# Design review: an antibody Fv against a carboxymuconolactone decarboxylase-like protein

The starting design is an antibody Fv that sits across helices and loops of a carboxymuconolactone decarboxylase-like domain-containing protein from Actinomycetes. All structures and binding effects here are computed, and none are measured.

Target sequence: MTQTTDLNSLLAQIKTDRGVVHPNLAISARFDPPLLEQFHTSYMHAVHRNETLDRKTKELIMLSADAAVYFTYGCKFHIGEALRHGATVEEISAALELVGLVGGFHVPMMAFPLLAEVLDTDEFAHIRQSWPEPPSTEG

Starting design: VH: EVQLVESGGGLVQPGGSLRLSCAASGFTFSDDYMHWVRQAPGKGLEWVGWILPGNGRTDYADSVKGRFTISADTSKNTAYLQMNSLRAEDTAVYYCARQVFQAMYWGQGTLVTVSS VL: DIQMTQSPSSLSASVGDRVTITCRASQDISDWLAWYQQKPGKAPKLLIYSADLLDSGVPSRFSGSGSGTDFTLTISSLQPEDFATYYCQQFKRTPLTFGQGTKVEIK

Co-folded model of the target and the binder:
């Protein structure tokens, strides 16, 4: 079976195209390499080649979808991408509010701490500086 | 396919200037933070600064603020480190690195030697 | 500034040994931590990102753990190619900072 050689080439291509390969993708590829290849092709089309939606809008959709399924890695990743592509804190908050109406109250309760975590890095200090300090929860 | 190639290193006298380049390929240059990190001979790693090429936002370590400037030319997929008022302690291998989320991927480095 | 303190500064080990390197942040950095391997004359190579996620192409004998301030890199069965210097790095606050390094040596 030549799956290992084909798998290594596929994972190398994904890393080239997307920058980083989540370990779960590498594990999943051992079971169904053709599915991973089809997913990667679809990802590159939807995120990078299809320009019907601007990148900010795509990132708001993807962070909301990841929040709805409790995929915290993806939610944090796409919150960062949304901010880099011009999304405001208010726009991300509004997207999460909408997810809560459809996906349930606990989705934004899980996801707002992720937004706060990403904002608490110095990559986004310029946004954080204009945002009110949260109420103290100590005590 | 992702490559970062640093160039422009060399020997320079104290007080001199030097400009390093980091040519990037295989990714959308404007979307990812680009970093400069240096390593003095036999020493550890020291972050120099970063730029987000799409909007030009930068930050610097205190040891280089006011002397070093990071810039980017998105049409050439190239980041730059302009080093002025160089001192002996700036002698190091200078790496550029691409940040993807919480990961950093490095070029091979270029040596800068500041000596009389 | 967030200081990153690695322990030990160096260690000697044999092929097949389990090796553990620790990294402590001076303040909470959640999971915003990476581990790098560097061989003499070479650029650092990413091993672990987000504290515990293995970069693609890195052997499964490498693993990371921790959150907050205390982090660990483990090599389950040391191989000849693993003799190198290892660095942790935080991504939460500028200046971004590295641990001082841990040199893993033969015997």
């Amino acid at each position: 079976m030549t799956q290992t050689t084909d798998l290594n080439s596929l994972l190398a291509q994904i890393k080239t195209d997307r920058g980083v390969v989540h370990p779960n993708l590498a594990i999943s590829a051992r079971f169904d390499p053709p599915l991973l290849e089809q997913f990667h092709t679809s990802y590159m089309h939807a995120v990078h080649r299809n320009e019907t939606l601007d990148r900010k809008t795509k990132e708001l959709i993807m962070l909301s979808a990841d929040a709805a399924v409790y995929f915290t890695y993806g939610c944090k990743f796409h919150i960062g991408e949304a901010l880099r592509h011009g999304a405001t804190v208010e726009e991300i908050s509004a997207a999460l509010e909408l997810v809560g109406l459809v996906g349930g109250f606990h989705v934004p309760m899980m996801a707002f701490p992720l937004l706060a975590e990403v904002l608490d890095t110095d990559e986004f200090a310029h946004i954080r500086q204009s945002w009110p300090e949260p109420p103290s929860t100590e005590g | 396919e992702v490559q970062l190639v640093e160039s422009g290193g060399g020997l320079v006298q104290p007080g001199g200037s030097l400009r390093l380049s980091c040519a990037a390929s295989g990714f959308t240059f404007s979307d990812d933070y680009m970093h400069w990190v240096r390593q003095a001979p036999g020493k550890g790693l020291e972050w120099v600064g970063w730029i987000l090429p799409g909007n030009g936002r930068t930050d610097y370590a205190d040891s280089v603020k006011g002397r070093f400037t990071i810039s980017a030319d998105t049409s050439k997929n190239t980041a730059y480190l302009q080093m002025n008022s160089l001192r002996a302690e700036d002698t190091a291998v200078y790496y550029c690195a691409r940040q993807v989320f919480q990961a950093m991927y490095w070029g091979q480095g270029t040596l800068v030697t500041v000596s009389s | 500034d967030i200081q990153m303190t690695q322990s030990p500064s160096s260690l000697s080990a044999s092929v097949g040994d389990r090796v553990t390197i620790t990294c402590r942040a001076s303040q909470d950095i959640s999971d915003w931590l990476a581990w790098y391997q560097q061989k003499p004359g070479k650029a650092p190579k990413l091993l672990i990102y987000s504290a515990d996620l293995l970069d693609s192409g890195v052997p499964s004998r490498f693993s990371g753990s921790g959150s907050g301030t205390d982090f660990t890199l483990t090599i389950s069965s040391l191989q000849p190619e693993d003799f190198a210097t290892y660095y942790c790095q935080q991504f939460k606050r500028t200046p971004l900072t590295f641990g001082q390094g841990t040199k893993v040596e033969i015997k």

Numbering is sequential along each chain, and residues without a heavy-chain or light-chain label belong to the target.

Light-chain K92, R93 and T94 engage the target's acidic D120–D122 stretch, while heavy-chain Y33 and W50 lie against E123. Heavy-chain F101 rests among Y73, K76 and F77, with light-chain Y49 and L53 also meeting Y73. Salt bridges join heavy-chain D31 to R55, light-chain D31 to K76, and light-chain D55 to K15.

Each variant is built on and compared with the baseline, the best design so far.

## 1. Light-chain Y49D

Here light-chain Y49D lowers predicted binding. The framework tyrosine lies against Y73, whereas aspartate finds no lasting partner, and neighbouring contacts with V20 and H22 disappear. A short, charged side chain probably suits this largely nonpolar patch poorly. The starting design remains the baseline.

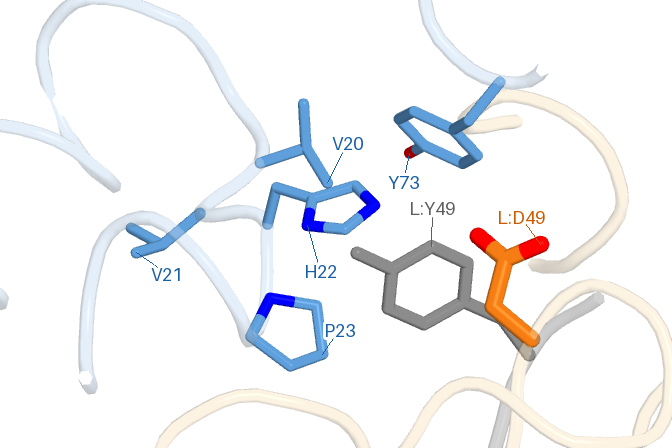
Light-chain Y49D, with the old side chain gray, the new one orange, and target V20, V21, H22, P23 and Y73 blue. Throughout, dashed lines are the polar contacts of just the one model drawn; the discussion ignores those that don't recur across predictions.

## 2. Heavy-chain F101R, light-chain L53N

According to the prediction, the variant with heavy-chain F101R and light-chain L53N binds worse than the baseline. Arginine keeps Y73 and F77, adding V20 and a hydrogen bond to Y73, but loses K76. Asparagine retains P23 while giving up H22 and Y73. Reduced nonpolar coverage may be responsible, and neither mutation is kept.

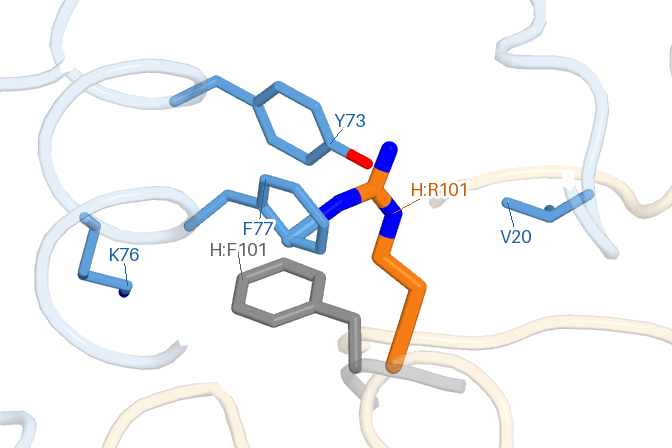
Heavy-chain F101R beside target V20, Y73, K76 and F77.

## 3. Heavy-chain Y33H and R57L, light-chain W32K

With heavy-chain Y33H and R57L and light-chain W32K applied, predicted binding is reduced. Histidine still touches E123 and leucine H126, but neither preserves its predecessor's hydrogen bond. Lysine keeps T121, losing the tryptophan's contact with V118 and hydrogen bond to E117, and forms no salt bridge despite the nearby acids. Any of these losses could matter, and the baseline stands.

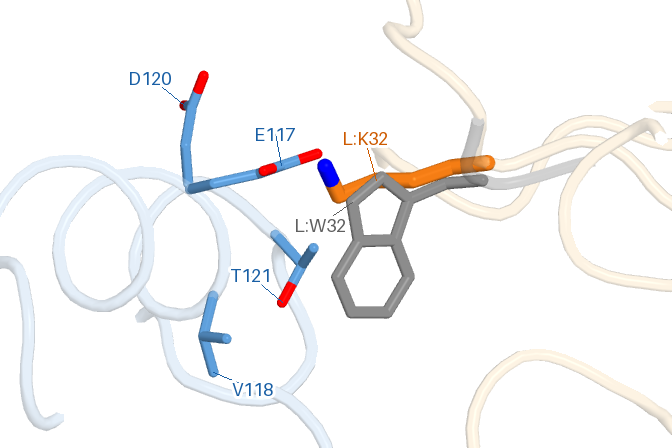
Light-chain W32K beside target E117, V118, D120 and T121.

## 4. Heavy-chain D31N and W50K

Here heavy-chain D31N and W50K sharply lower predicted binding. In the baseline, the aspartate pairs with R55 and hydrogen-bonds to H85, while the tryptophan covers D122 and E123. The variant cannot be placed reliably, so its contacts are unknown. Losing the charge, the broad ring or both could explain the drop. Both mutations are discarded.

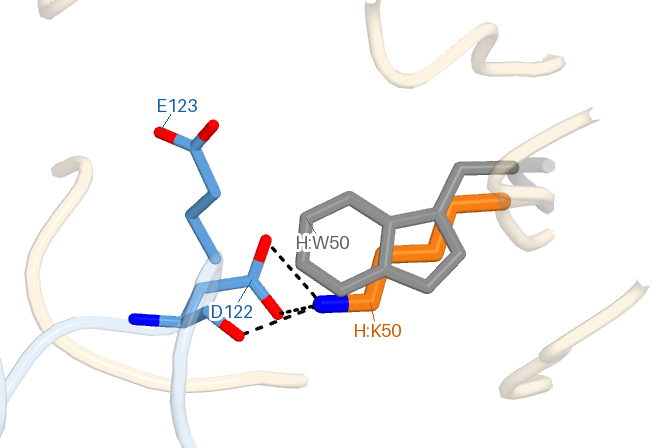
Heavy-chain W50K with target D122 and E123.

## 5. Heavy-chain F101P

According to the prediction, the heavy-chain F101P variant binds about as well as the baseline. Proline keeps F77 but loses Y73 and K76. Light-chain Y49 also leaves Y73, and light-chain W32 loses its hydrogen bond to E117. The contacts do not explain this tolerance, although proline might compensate by stiffening the loop. The baseline retains phenylalanine.

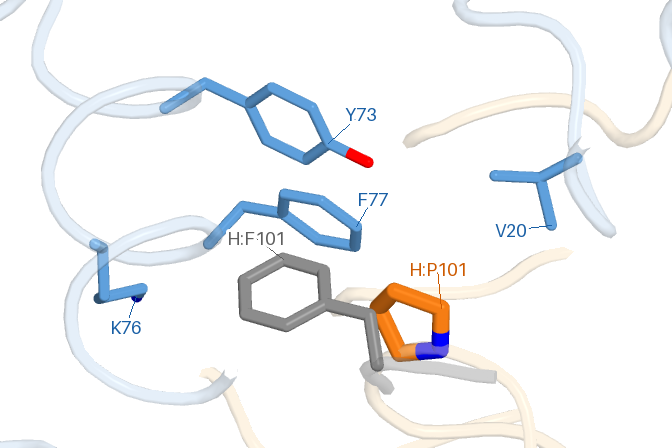
Heavy-chain F101P near target V20, Y73, K76 and F77.

## 6. Heavy-chain L52F

With heavy-chain L52F applied, binding is presumably enhanced. Leucine has no persistent contact, while phenylalanine reaches R84, and heavy-chain R57 gains a hydrogen bond to the E123 backbone. An aromatic face is a good partner for arginine, which plausibly explains the gain. This variant becomes the baseline.

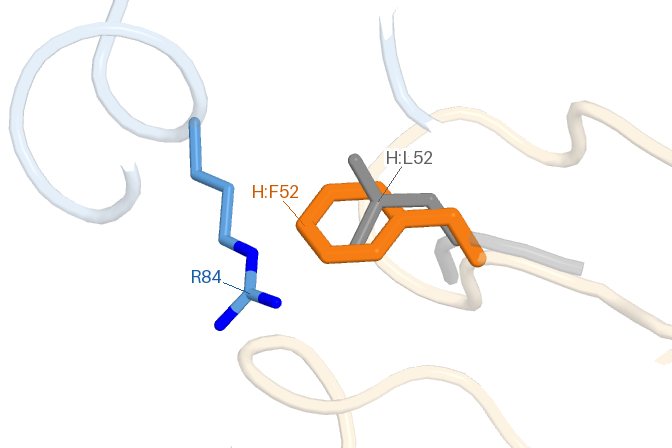
Heavy-chain L52F beside target R84.

## 7. Heavy-chain F101H, light-chain K92R

Here heavy-chain F101H with light-chain K92R lowers predicted binding. Histidine holds F77 but loses Y73 and K76. Arginine preserves lysine's salt bridge to D120 and backbone bond to D122, adding a hydrogen bond to the D120 backbone. Proline shed the same contacts as histidine without penalty, so those losses alone are an unconvincing explanation. Neither mutation is kept.

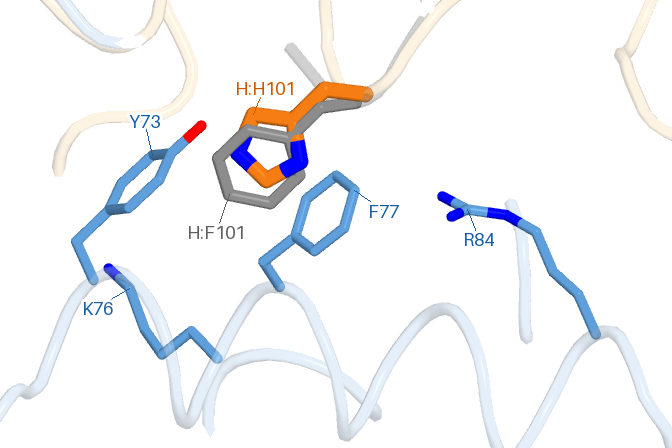
Heavy-chain F101H with target Y73, K76, F77 and R84.

## 8. Light-chain Y49R, L53G and S56F

According to the prediction, the light-chain Y49R, L53G and S56F variant binds far worse than the baseline. The baseline tyrosine now touches V20 and Y73 and hydrogen-bonds to the V21 backbone, whereas arginine keeps only V20. Glycine gives up leucine's contacts with H22, P23 and Y73. Phenylalanine lies against L11, K15 and V21, where serine made little contact, but apparently cannot compensate. The baseline is unchanged.

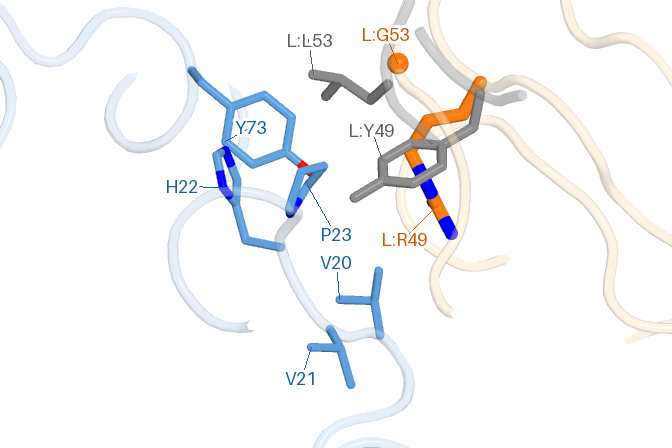
Light-chain Y49R and L53G beside target V20, V21, H22, P23 and Y73.

## 9. Heavy-chain F101M, light-chain W32Q

With heavy-chain F101M and light-chain W32Q applied, binding is presumably reduced. Methionine keeps Y73 and F77 but loses K76. Glutamine, like the earlier lysine, retains T121 without the V118 contact or E117 hydrogen bond. The recurrence suggests that tryptophan's broad surface is useful, though neither variant isolates it. Both mutations are dropped.

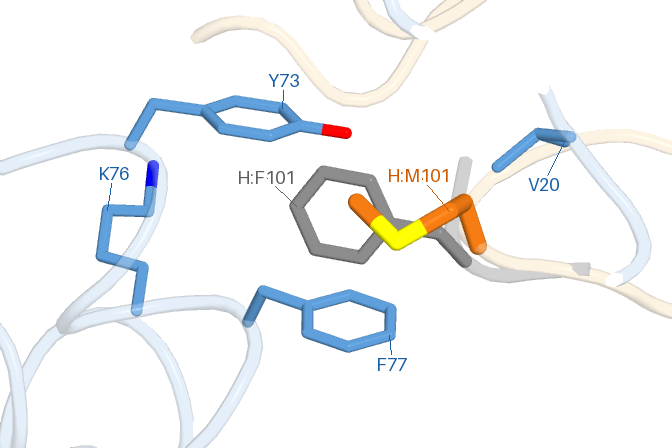
Heavy-chain F101M near target V20, Y73, K76 and F77.

## 10. Heavy-chain W50I, light-chain L54F

Here heavy-chain W50I with light-chain L54F greatly lowers predicted binding. In the baseline, the tryptophan covers D122 and E123, while the leucine only grazes P23. No dependable binding arrangement emerges for the variant. This also happened with heavy-chain W50K, casting suspicion on removal of the ring, although each case includes another mutation. The baseline stands.

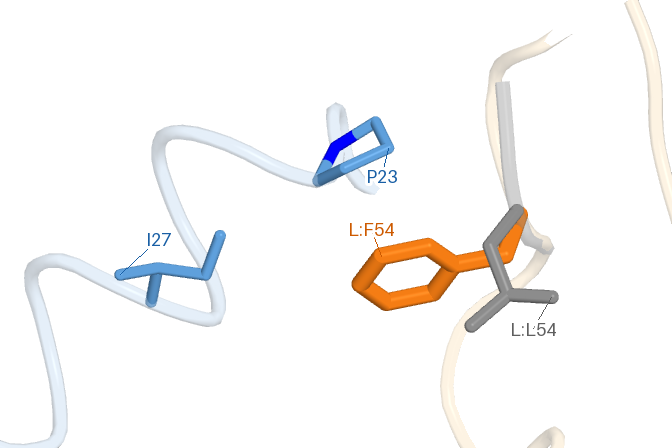
Light-chain L54F with target P23 and I27.

## 11. Heavy-chain Y33L, light-chain K92H

According to the prediction, the variant with heavy-chain Y33L and light-chain K92H binds much like the baseline. Leucine stays against E123 without tyrosine's backbone hydrogen bond. Histidine replaces the D120 salt bridge with a hydrogen bond and retains the backbone bond to D122. New bonds from heavy-chain D31 and D32 to R84 may offset the losses. Neither mutation is carried forward.

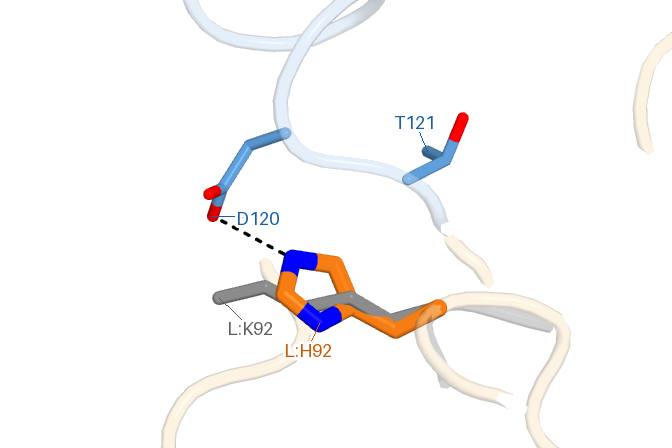
Light-chain K92H beside target D120 and T121.

## 12. Light-chain D31S and Y49L

With light-chain D31S and Y49L applied, predicted binding is reduced. Serine removes a like charge near E117 but also the salt bridge to K76. Leucine loses tyrosine's contacts with V20, V21 and Y73, suggesting that nonpolar character cannot replace the ring's reach and hydroxyl. The baseline keeps both original residues.

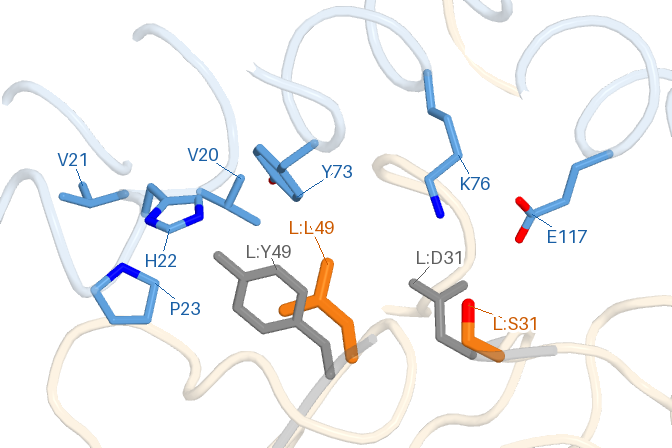
Light-chain Y49L and D31S with target V20, V21, H22, P23, Y73, K76 and E117.

## 13. Heavy-chain Y33I and G54D

Here heavy-chain Y33I with G54D raises predicted binding. Isoleucine touches E123 without tyrosine's hydrogen bond, and aspartate, like the glycine it replaces, has no stable partner. Heavy-chain F52 shifts from R84 to E123, while the heavy-chain D31 backbone gains a hydrogen bond to R84. That rearrangement may help, but neither mutation can be credited alone. Both enter the baseline.

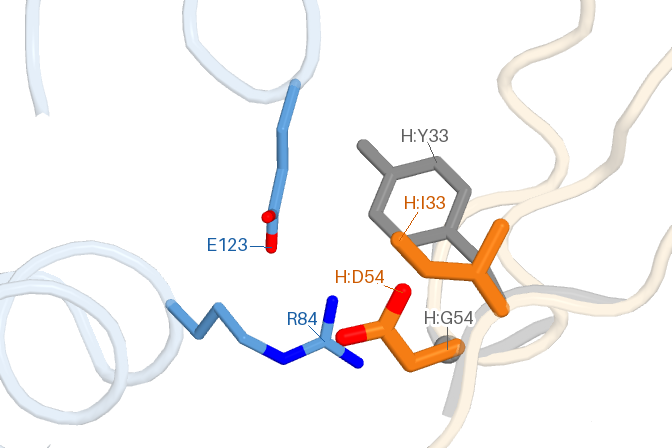
Heavy-chain Y33I and G54D with target R84 and E123.

## 14. Heavy-chain I33Y and F52Y, light-chain S30R

According to the prediction, the variant with heavy-chain I33Y and F52Y and light-chain S30R binds worse than the baseline. Restored heavy-chain Y33 regains its hydrogen bond to E123. Heavy-chain Y52 contacts R84 instead of E123, and the heavy-chain D31 backbone loses R84. Arginine trades serine's E117 hydrogen bond for a salt bridge to D120. Undoing the previous rearrangement may outweigh the new bonds. None of the mutations is kept.

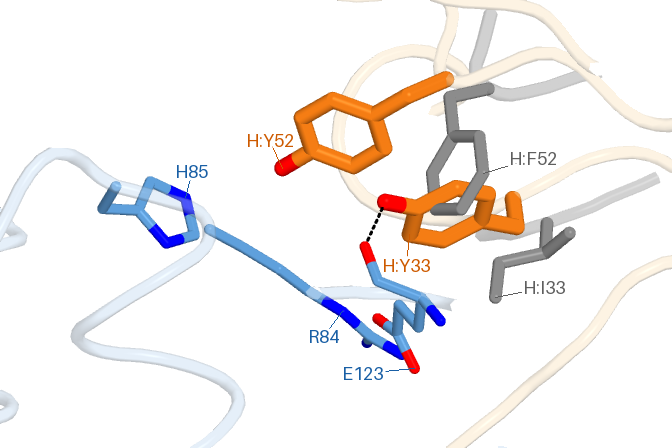
Heavy-chain I33Y and F52Y with target R84, H85 and E123.

## 15. Light-chain D31Y and K92L

With light-chain D31Y and K92L applied, predicted binding is greatly reduced. Tyrosine abandons the K76 salt bridge and only brushes E117. Leucine lies against D120 and T121 and keeps the backbone bond to D122, but its side chain offers D120 neither a charge nor histidine's hydrogen bond. Removing these polar pairings together is probably costly. The baseline stands.

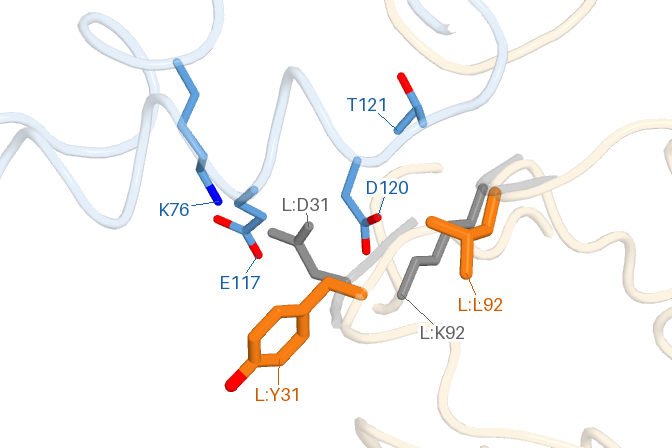
Light-chain K92L and D31Y beside target K76, E117, D120 and T121.

## 16. Heavy-chain F27H, D32A and Q99S

Here heavy-chain F27H, D32A and Q99S raise predicted binding. Histidine skims T16 and D17, where phenylalanine had no steady contact, and neither glutamine nor serine holds the target. Aspartate only grazed R84, but the backbones of the new alanine and heavy-chain S30 hydrogen-bond to it. Heavy-chain D31 regains its R55 salt bridge, though it sits near the like-charged E81. A better-seated CDR-H1 may outweigh the lost light-chain W32–E117 hydrogen bond and light-chain Y49–Y73 contact. The mutations are adopted together.

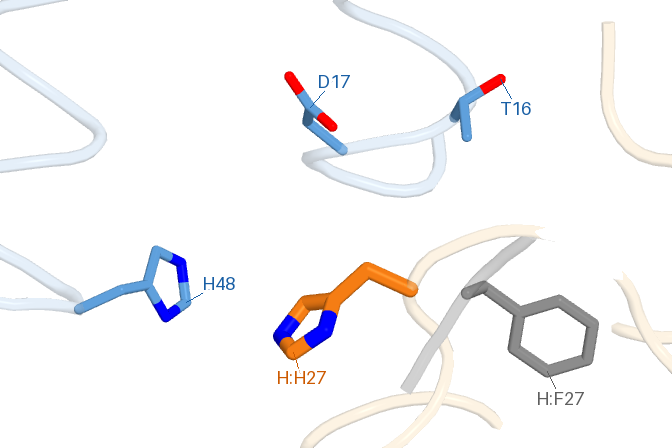
Heavy-chain F27H with target T16, D17 and H48.

## The final design

Variant 16 is the best overall, with a confidently modelled interface and far better predicted binding than the start. It carries heavy-chain F27H, D32A, Y33I, L52F, G54D and Q99S, with the light chain unchanged.

Final design: VH: EVQLVESGGGLVQPGGSLRLSCAASGHTFSDAIMHWVRQAPGKGLEWVGWIFPDNGRTDYADSVKGRFTISADTSKNTAYLQMNSLRAEDTAVYYCARSVFQAMYWGQGTLVTVSS VL: DIQMTQSPSSLSASVGDRVTITCRASQDISDWLAWYQQKPGKAPKLLIYSADLLDSGVPSRFSGSGSGTDFTLTISSLQPEDFATYYCQQFKRTPLTFGQGTKVEIK

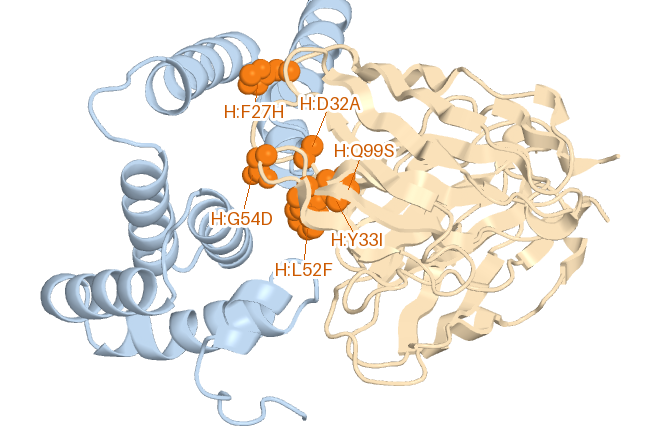
The final complex, with the target pale blue, the binder pale orange and side chains that differ from the start as orange spheres.

## What this target wants

The predictions favor surrounding R84 with backbone hydrogen bonds from heavy-chain positions 30–32, an aromatic ring at heavy-chain 52 and an acid at heavy-chain 54, which forms a salt bridge in the final model. Only the ring's benefit is isolated by a single mutation.

Along the target's 117–123 stretch, they favor tryptophan at heavy-chain 50 and light-chain 32, a nonpolar side chain such as isoleucine at heavy-chain 33, and a basic or hydrogen-bonding partner for D120 at light-chain 92. Light-chain R93 and T94 add bonds to D122. Acids at heavy-chain 31 and light-chain 31 complement R55 and K76.

The V20–P23 loop and Y73 favor light-chain Y49 and L53. Heavy-chain 101 meets F77 in every substitution tried, with proline tolerated alongside phenylalanine.

The predictions argue against replacing light-chain Y49 or either interface tryptophan, making light-chain 53 small or polar, and removing the light-chain pairings with K76 and D120 together. Most of these cautions rest on combined mutations, so individual contributions remain uncertain.